# Side-chain requirements of a minibinder against ribosomal protein eL33

The surface covered by the binder on large ribosomal subunit protein eL33, from a Candidatus Bathyarchaeota archaeon, was made up of strands, an adjacent helix and neighboring loops. It combined exposed aliphatic side chains with serine hydroxyls, accessible backbone groups and several charged residues. All target–binder complexes described here were modelled, and the binding outcomes were predicted from them rather than measured.

Target sequence: MRQTSNPSLDEAELKKMKVSELRRLAEELGIESPSKKLKAQLITDILQKQKPPEELVKKRVEPKIEKIVGTILNFKTGMHRQEHHHILIGLPNVDNAESASRYIGRRAVWTSKTGKRIVGRIISVHGRNGTLLGRFRRGLPGQALGSNVEIL

Starting sequence of the 87-residue minibinder: KKKSSVDEIYRLFYRRLREVNKKLIKKGSGDEDDLAKISIEIFDEIESIVEEYASSDGDSDDDDEDKLYKKLDSNIERIIKRLLKSA

In silico complex, binder last:
């Protein structure tokens, strides 16, 4: 796992990186026109910008990707099979279709009382009131109704 | 490197699914069940296209994303036309 605590990369590590990775890092650091610069120039500019002025670093404490806890509202009707792969999900503070639509593509994870996890994805908006349709890899049991689901 | 491409293709395809949802909601075309069926079929198509791409030993090619996106788009049009013609 690449969980570095983000110290500045030294020159040797930057030289091992691909130019495309260096360009992305340069863009994060605000370096001008990284696509027009040679690898050596990118490395030099990155080293100069990586000096962590404490003022810039301390203002960059931004919320990470927040996991959101939603509620399993119902099973999508129209299926008579015992497996319920399609689930209506409600999220807090999502009350219209436009706000709901930005969750399409996110993963949804339901955890049983015994700790078993079933993974799915948000694939559609349902209705006008912010309800979402999730598609899970396995059908959820009926006792999942009303329980929490994590949206990643 | 192909795994990283797959993630980017997924991101592109789910953006397209999001756009389809927005468009159909704005037009008022079909009801909630129709939108659900359309979204399910597009999702299945997304998974099918990406699975075929990920399992191939094909070259990494800039045109691959464009070809996959055009395939998805044509299938999306077919899916929408078929499922909204039930009237």
């Amino acid at each position: 796992m690449r969980q570095t605590s983000n110290p500045s990369l030294d020159e040797a590590e930057l030289k091992k990186m691909k130019v495309s990775e260096l360009r992305r890092l340069a863009e994060e650091l605000g370096i001008e026109s990284p696509s027009k610069k040679l690898k050596a120039q990118l490395i030099t500019d990155i080293l100069q910008k990586q000096k962590p002025p404490e003022e810039l670093v301390k203002k960059r404490v931004e919320p990470k990707i927040e996991k959101i806890v939603g509620t399993i509202l119902n099973f999508k009707t129209g299926m008579h099979r015992q497996e319920h792969h399609h689930i209506l999900i409600g999220l807090p503070n999502v009350d219209n279709a436009e706000s709901a639509s930005r969750y399409i593509g996110r993963r949804a994870v339901w955890t049983s009382k015994t700790g078993k996890r079933i993974v799915g994805r948000i694939i559609s908006v349902h209705g006008r009131n912010g309800t979402l349709l999730g598609r899970f890899r396995r059908g959820l049991p009926g006792q999942a109704l009303g329980s929490n689901v994590e949206i990643l | 490197k192909k795994k990283s491409s797959v993630d980017e293709i997924y991101r592109l395809f789910y953006r397209r699914l999001r756009e389809v949802n927005k468009k159909l909601i704005k037009k008022g075309s079909g009801d909630e069940d129709d939108l659900a069926k359309i979204s399910i079929e597009i999702f299945d198509e997304i998974e099918s296209i990406v699975e075929e791409y990920a399992s191939s030993d094909g070259d990494s090619d800039d045109d691959d994303e464009d070809k996959l996106y055009k395939k998805l788009d044509s299938n999306i049009e077919r899916i929408i036309k078929r499922l909204l013609k039930s009237a």

The binder met this surface with two helices. From helix 1, Y14, L17, R18, N21, K22 and I25 covered the region around target I104 and V125. From helix 2, S39, I40 and F43 lay against the strands and E32 touched a loop, while D33 and D44 formed salt bridges with target K76 and R135, respectively. Each mutant was made from, and compared with, the best design up to that point, termed the reference. The starting design was the first reference.

## Helix 1 around target I104

The N21Q mutation produced a large predicted loss of binding. In the reference, binder N21 rested against target I104 and hydrogen-bonded to S124 and the backbone of V125. Glutamine retains the amide but adds a methylene group, and the mutant could not be placed reliably on the target. The longer side chain probably carried the amide out of register with its partners.

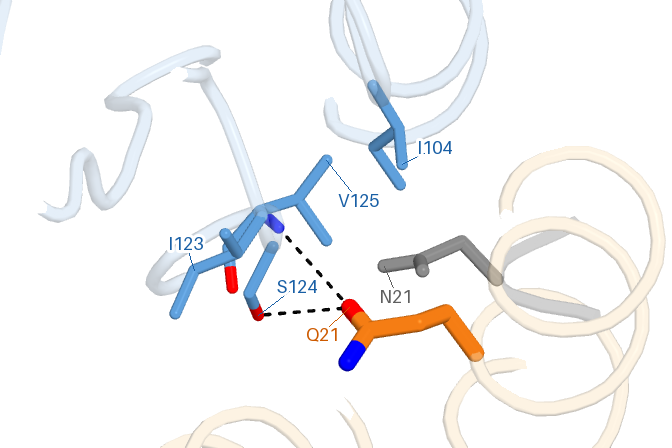
N21Q beside target I104, I123, S124 and V125, with the old side chain in gray, the new one in orange and target residues in blue. Dashes in these pictures mark polar contacts in a single prediction; only those that persist from model to model count as bonds in the text.

Y14A was strongly disfavored by the calculation. The binder's tyrosine had lain over target G105 and R121, whereas the alanine mutant had no well-defined binding mode. Because glycine has no side chain, it leaves room for a ring to approach the backbone, and a methyl group was presumably too small to cover this patch.

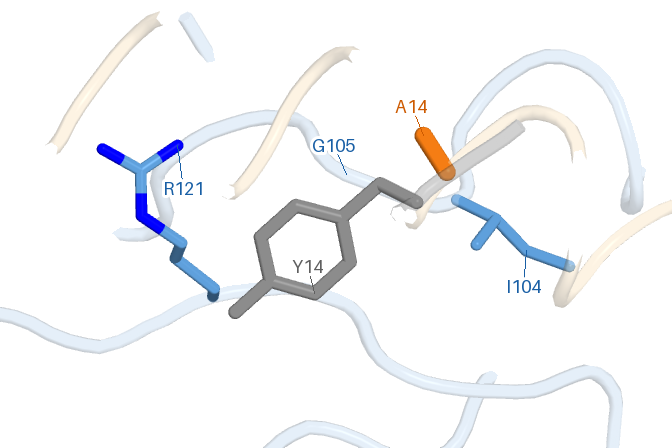
Y14A with target I104, G105 and R121.

R18E was predicted to diminish binding. The binder's glutamate still touched target S101 and I104, but the hydrogen bond from arginine to the I104 backbone was gone. A carboxylate cannot replace a guanidinium group as a donor, which plausibly accounted for the loss.

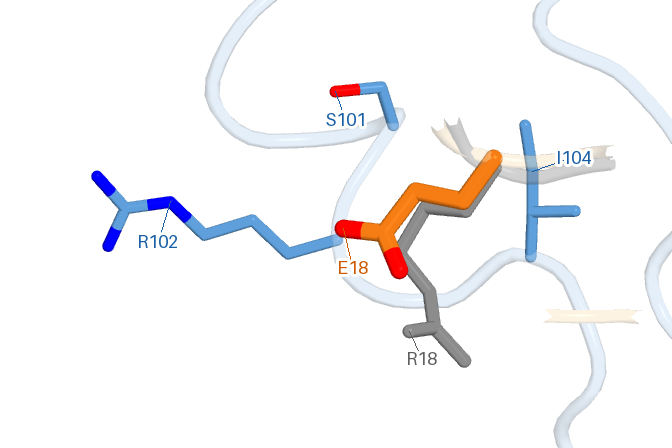
R18E near target S101, R102 and I104, with the old binder superimposed on the new pose.

## The aliphatic surface beneath both helices

For L17F, the calculation returned a large loss. Binder L17 had been seated against target I104 and I123, and no dependable complex emerged with phenylalanine in its place. Both residues are hydrophobic, so the likely difficulty was fitting a larger, rigid ring against the branched isoleucines.

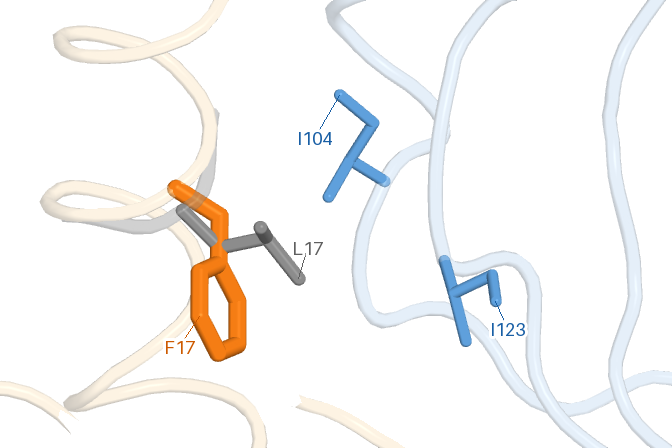
L17F next to target I104 and I123.

I40H, in helix 2, was predicted to diminish binding sharply. The isoleucine had contacted target H86, I123 and L133, a largely nonpolar part of the strands. Histidine would bring a flat ring with polar nitrogens to this site, perhaps without partners for them, although the mutant's position was too uncertain to confirm this.

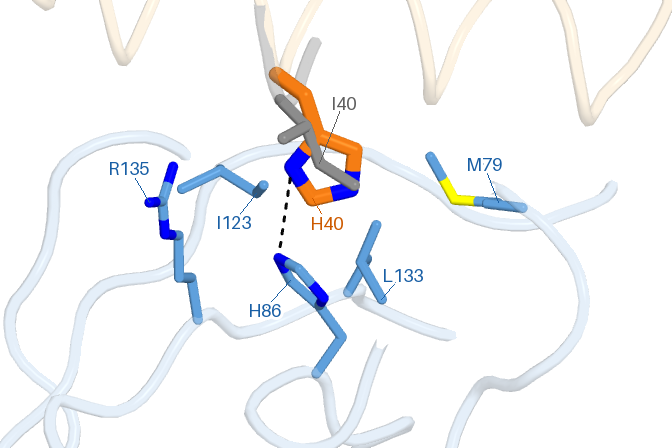
I40H among target M79, H86, I123, L133 and R135.

The calculation heavily disfavored I25D. Binder I25 had covered target A97 and V125, and the aspartate mutant lacked a credible docked arrangement. Aspartate would give up hydrophobic contact and place a charge against side chains that could not compensate for its loss of water, a probable source of the penalty.

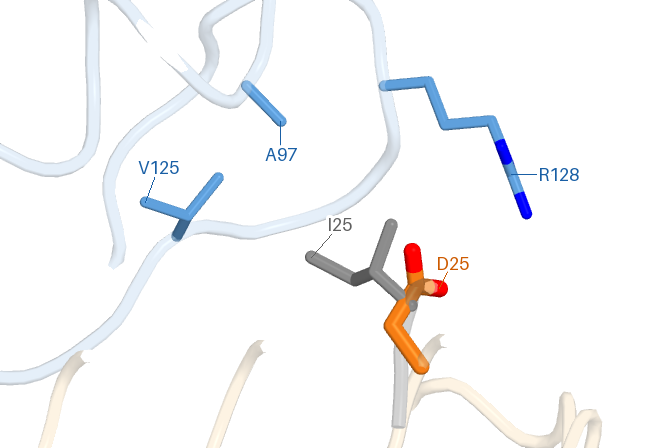
I25D with target A97, V125 and R128.

## Target S124 and the adjoining loop

N21D led to a large predicted loss. Aspartate is nearly the same shape as asparagine, yet the binder no longer adopted a clear orientation. The mutation removed the amide donor and added a charge where N21 had bonded to target S124 and the V125 backbone. Together with N21Q, this suggested that the site was sensitive to both length and hydrogen-bonding pattern.

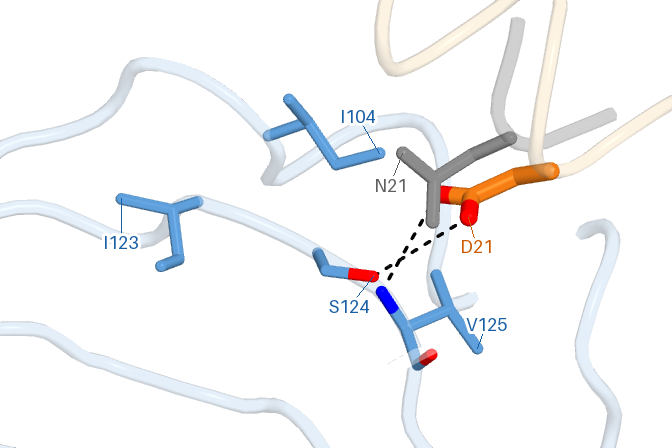
N21D beside target I104, I123, S124 and V125.

The double mutant S5N/S39M was strongly disfavored by the calculation. Binder S5 lay in a loop with no persistent target contact, while S39 touched and hydrogen-bonded to target S124. The mutant gave no trustworthy complex. Replacing a small hydroxyl-bearing residue with a long methionine seemed the likelier cause, but the mutations were not tested separately.

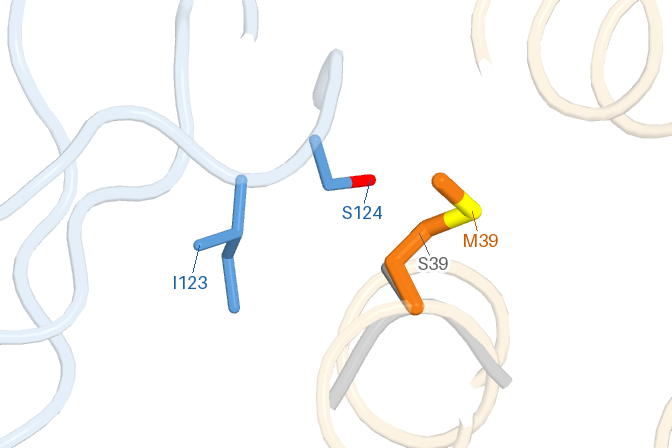
S39M near target I123 and S124, with the mutant superimposed on the earlier design's pose.

E32L gave a predicted loss of binding. Binder E32 had lain along target H126 and G127, whereas leucine contacted G127 and R128. The neighboring salt bridge between binder D33 and target K76 also disappeared. The cost may therefore have come from both leaving H126 and disturbing the adjacent charge pair.

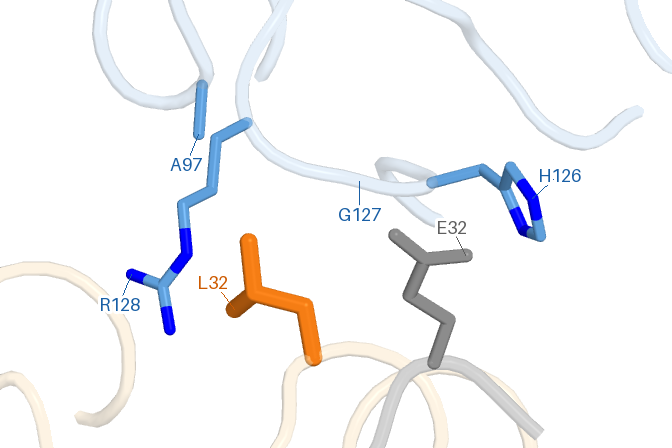
E32L with target A97, H126, G127 and R128.

Combining R18Q with N21H was predicted to diminish binding greatly. The original binder residues had both bonded to the target backbone, R18 at I104 and N21 at V125, and the mutant could not be docked with any certainty. Glutamine has less reach than arginine, and histidine is bulkier than asparagine. Either could have contributed, since both positions had been sensitive to single mutations.

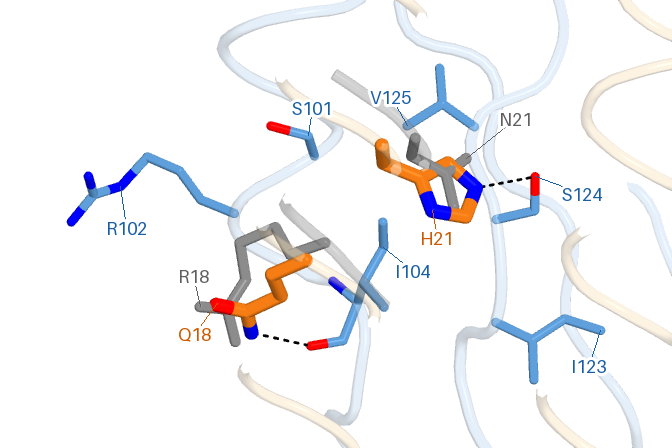
R18Q and N21H beside target S101, R102, I104, I123, S124 and V125.

## The patches at target G105 and K76

Y14F produced a predicted gain, and this mutant became the reference. Binder F14 contacted target G105 and R121 just as the tyrosine had, so the contacts did not explain the difference. One possibility was that the ring supplied the useful packing, while the hydroxyl cost energy to desolvate without gaining a bond to the target.

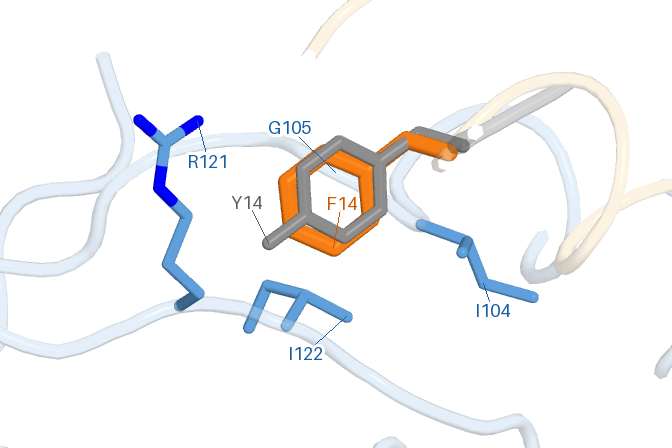
Y14F with target I104, G105, R121 and I122.

F14D together with D33W brought a large predicted loss relative to this reference. The pair removed the binder's ring from target G105 and R121 and eliminated the carboxylate that had paired with target K76. No reliable arrangement was found, and the effect of the missing ring could not be separated from that of the bulky tryptophan.

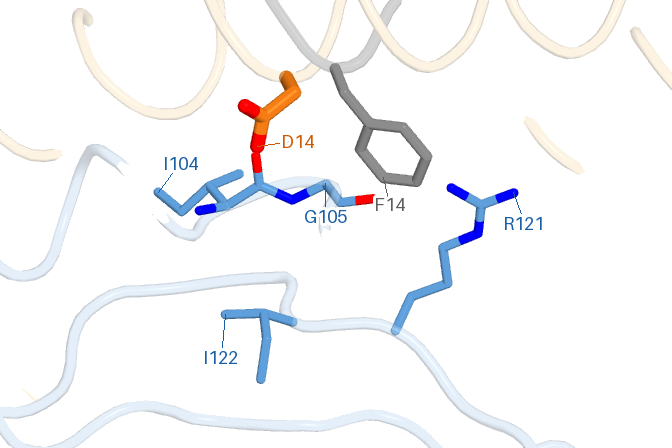
F14D near target I104, G105, R121 and I122, with the mutant overlaid on the earlier design's pose.

The calculation strongly disfavored D33H/A36K. In the reference, both binder residues met target K76, D33 through its salt bridge and A36 through close packing. The mutations withdrew a negative charge and introduced a long, positive side chain near that lysine. Repulsion or crowding was a reasonable inference, though the mutant's placement remained unresolved.

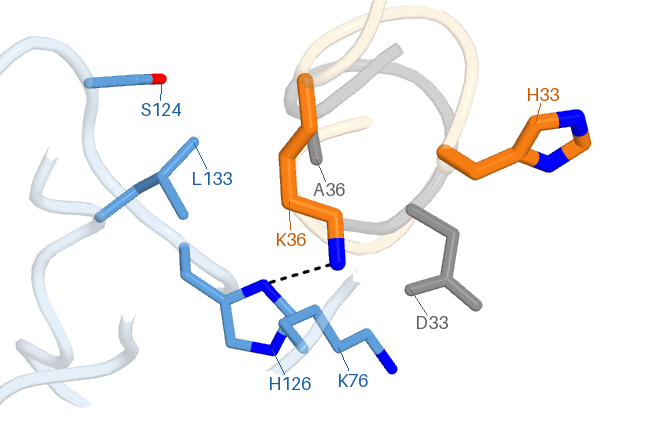
D33H and A36K with target K76, S124, H126 and L133.

F14S/L35N was predicted to diminish binding severely. Binder F14 had covered target G105 and R121, whereas L35 only grazed S124 and V125, and the mutant had no settled position on the target. Loss of the ring was consistent with the Y14A result, but a polar residue at position 35 might also have disturbed the binder's own packing.

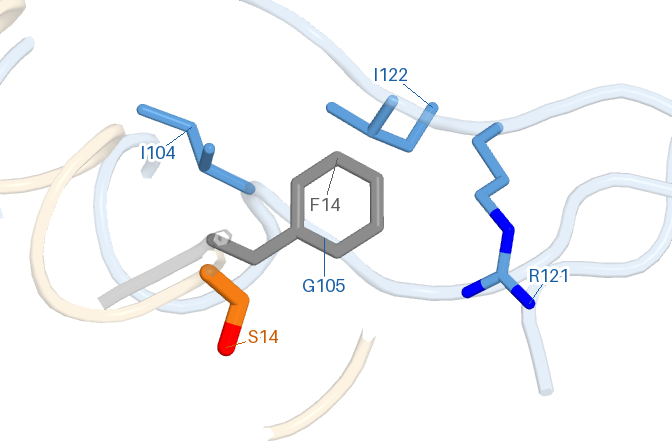
F14S beside target I104, G105, R121 and I122.

## The target helix and the neighboring strand and loop

R11Y/K22L was predicted to boost binding, and both mutations joined F14 in the reference. Binder position 11 made no lasting target contact as either residue. K22 had touched target S101, while L22 lay against both E98 and S101, possibly giving a closer nonpolar fit along the target helix.

Other contacts rearranged as well. Binder R18 exchanged its hydrogen bond to the target I104 backbone for one to S101 and gained contact with R102, and binder E32 acquired a hydrogen bond to target H126. Although L22 was the mutation at the interface, the gain could be assigned only to the pair.

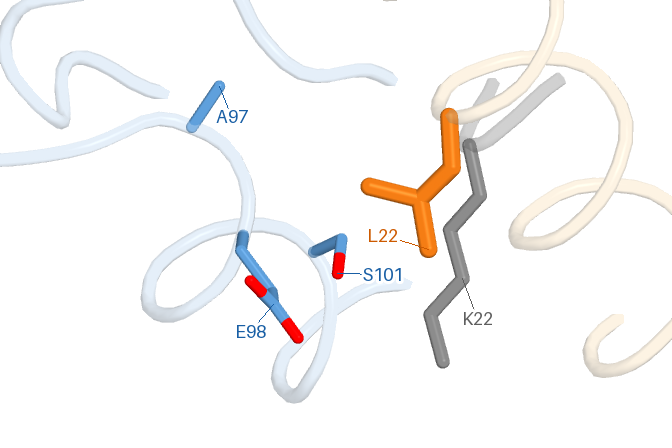
K22L with target A97, E98 and S101.

A large predicted loss followed from E32Y/S39L. In the reference, binder E32 hydrogen-bonded to target H126, and binder S39 to target S124. Both were replaced by larger, more hydrophobic residues, and the complex became poorly defined. Lost polar contacts and steric crowding were plausible at either site.

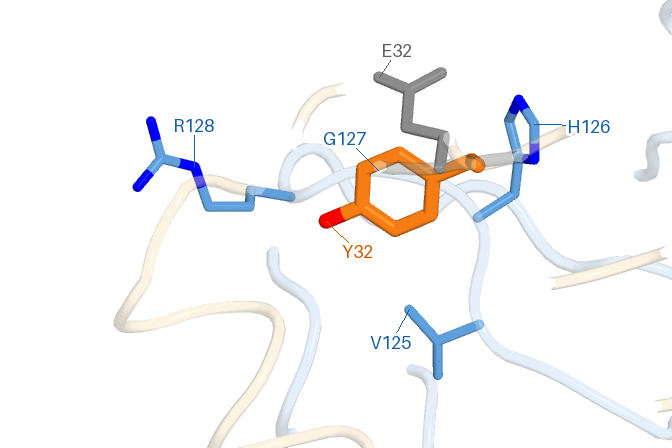
E32Y near target V125, H126, G127 and R128, with the mutant superimposed on the earlier design's pose.

S39A alone was strongly disfavored by the calculation. Alanine removed only the hydroxyl of the binder serine that had bonded to target S124, yet no convincing binding mode remained. Crowding could not explain this result. The simplest reading, which also fitted the methionine and leucine mutants, was that the hydrogen bond itself mattered.

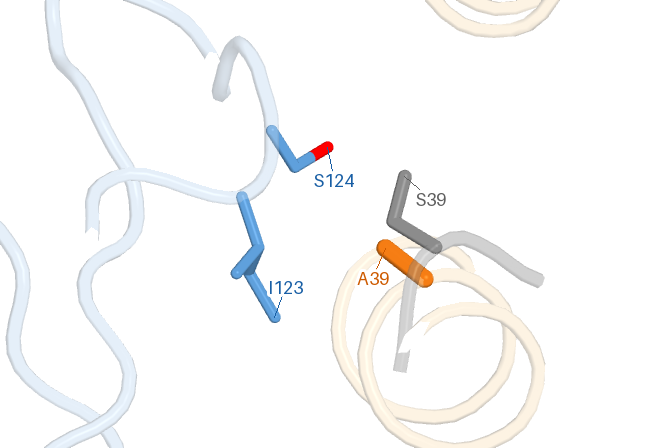
S39A beside target I123 and S124, with the mutant overlaid on the earlier design's pose.

K2E/K26R left predicted binding essentially unchanged and was not carried forward. Neither binder lysine had made a consistent target contact, and E2, in a loop, made none either. R26 formed a salt bridge with target E98, but the binder shifted and its E32 lost the hydrogen bond to target H126. These changes may have offset one another.

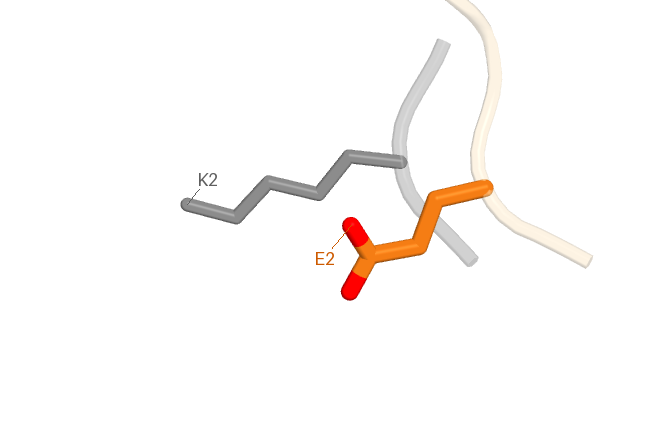
K2E, with no target residue close enough to be drawn.

L17N/E32N was predicted to diminish binding greatly. Binder L17 had supplied hydrophobic contact with target I104 and I123, and E32 had engaged H126 and G127. The mutant could not be positioned reliably. An amide probably suited the isoleucines poorly, and the shorter, neutral N32 may have failed to reach H126, but their individual effects were unknown.

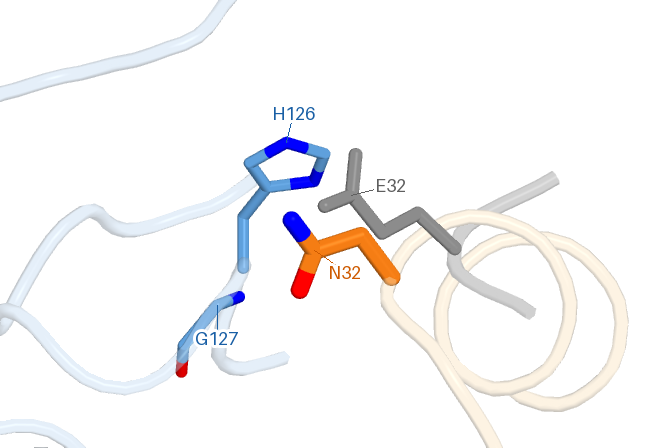
E32N with target H126 and G127.

## The interface as a whole

The best design carried R11Y, Y14F and K22L, and showed a large predicted gain over the starting design.

Final sequence: KKKSSVDEIYYLFFRRLREVNLKLIKKGSGDEDDLAKISIEIFDEIESIVEEYASSDGDSDDDDEDKLYKKLDSNIERIIKRLLKSA

Its interface was modelled with confidence and preserved most of the original contacts. On helix 2, binder K37 and I40 touched target M79, and I40 also met H86. Binder F43 lay against target R121, I123 and R135, and the salt bridges from binder D33 and D44 were retained.

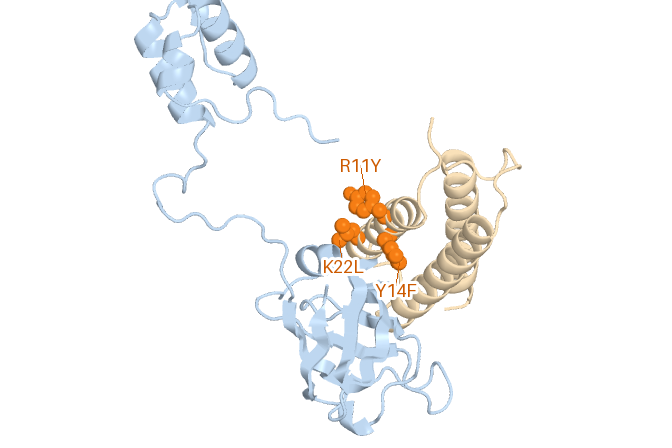
The whole final complex, with the target in pale blue, the binder in pale orange and side chains that differ from the start as orange spheres.

On helix 1, the predictions favored an aromatic ring at position 14 over target G105 and R121, with phenylalanine preferred to tyrosine. They favored leucine at 17 against target I104 and I123, and isoleucine at 25 against A97 and V125. Between these, asparagine at 21 supplied hydrogen bonds to target S124 and V125, and neither of its close analogues could substitute. Arginine was preferred to glutamate at 18, and leucine at 22 was favored in combination with tyrosine at 11.

On helix 2, the predictions favored serine at 39 opposite target S124, isoleucine at 40 and glutamate at 32 beside target H126. Aspartate at 33 and a small residue at 36 appeared to suit target K76, although they were changed only in double mutants. F43 and D44 were never varied. The changes to avoid, according to the calculations, were removing the ring at 14, enlarging 17 to an aromatic residue, placing polar or charged groups on the aliphatic patches, and altering N21 or S39, where even conservative mutations caused large predicted losses.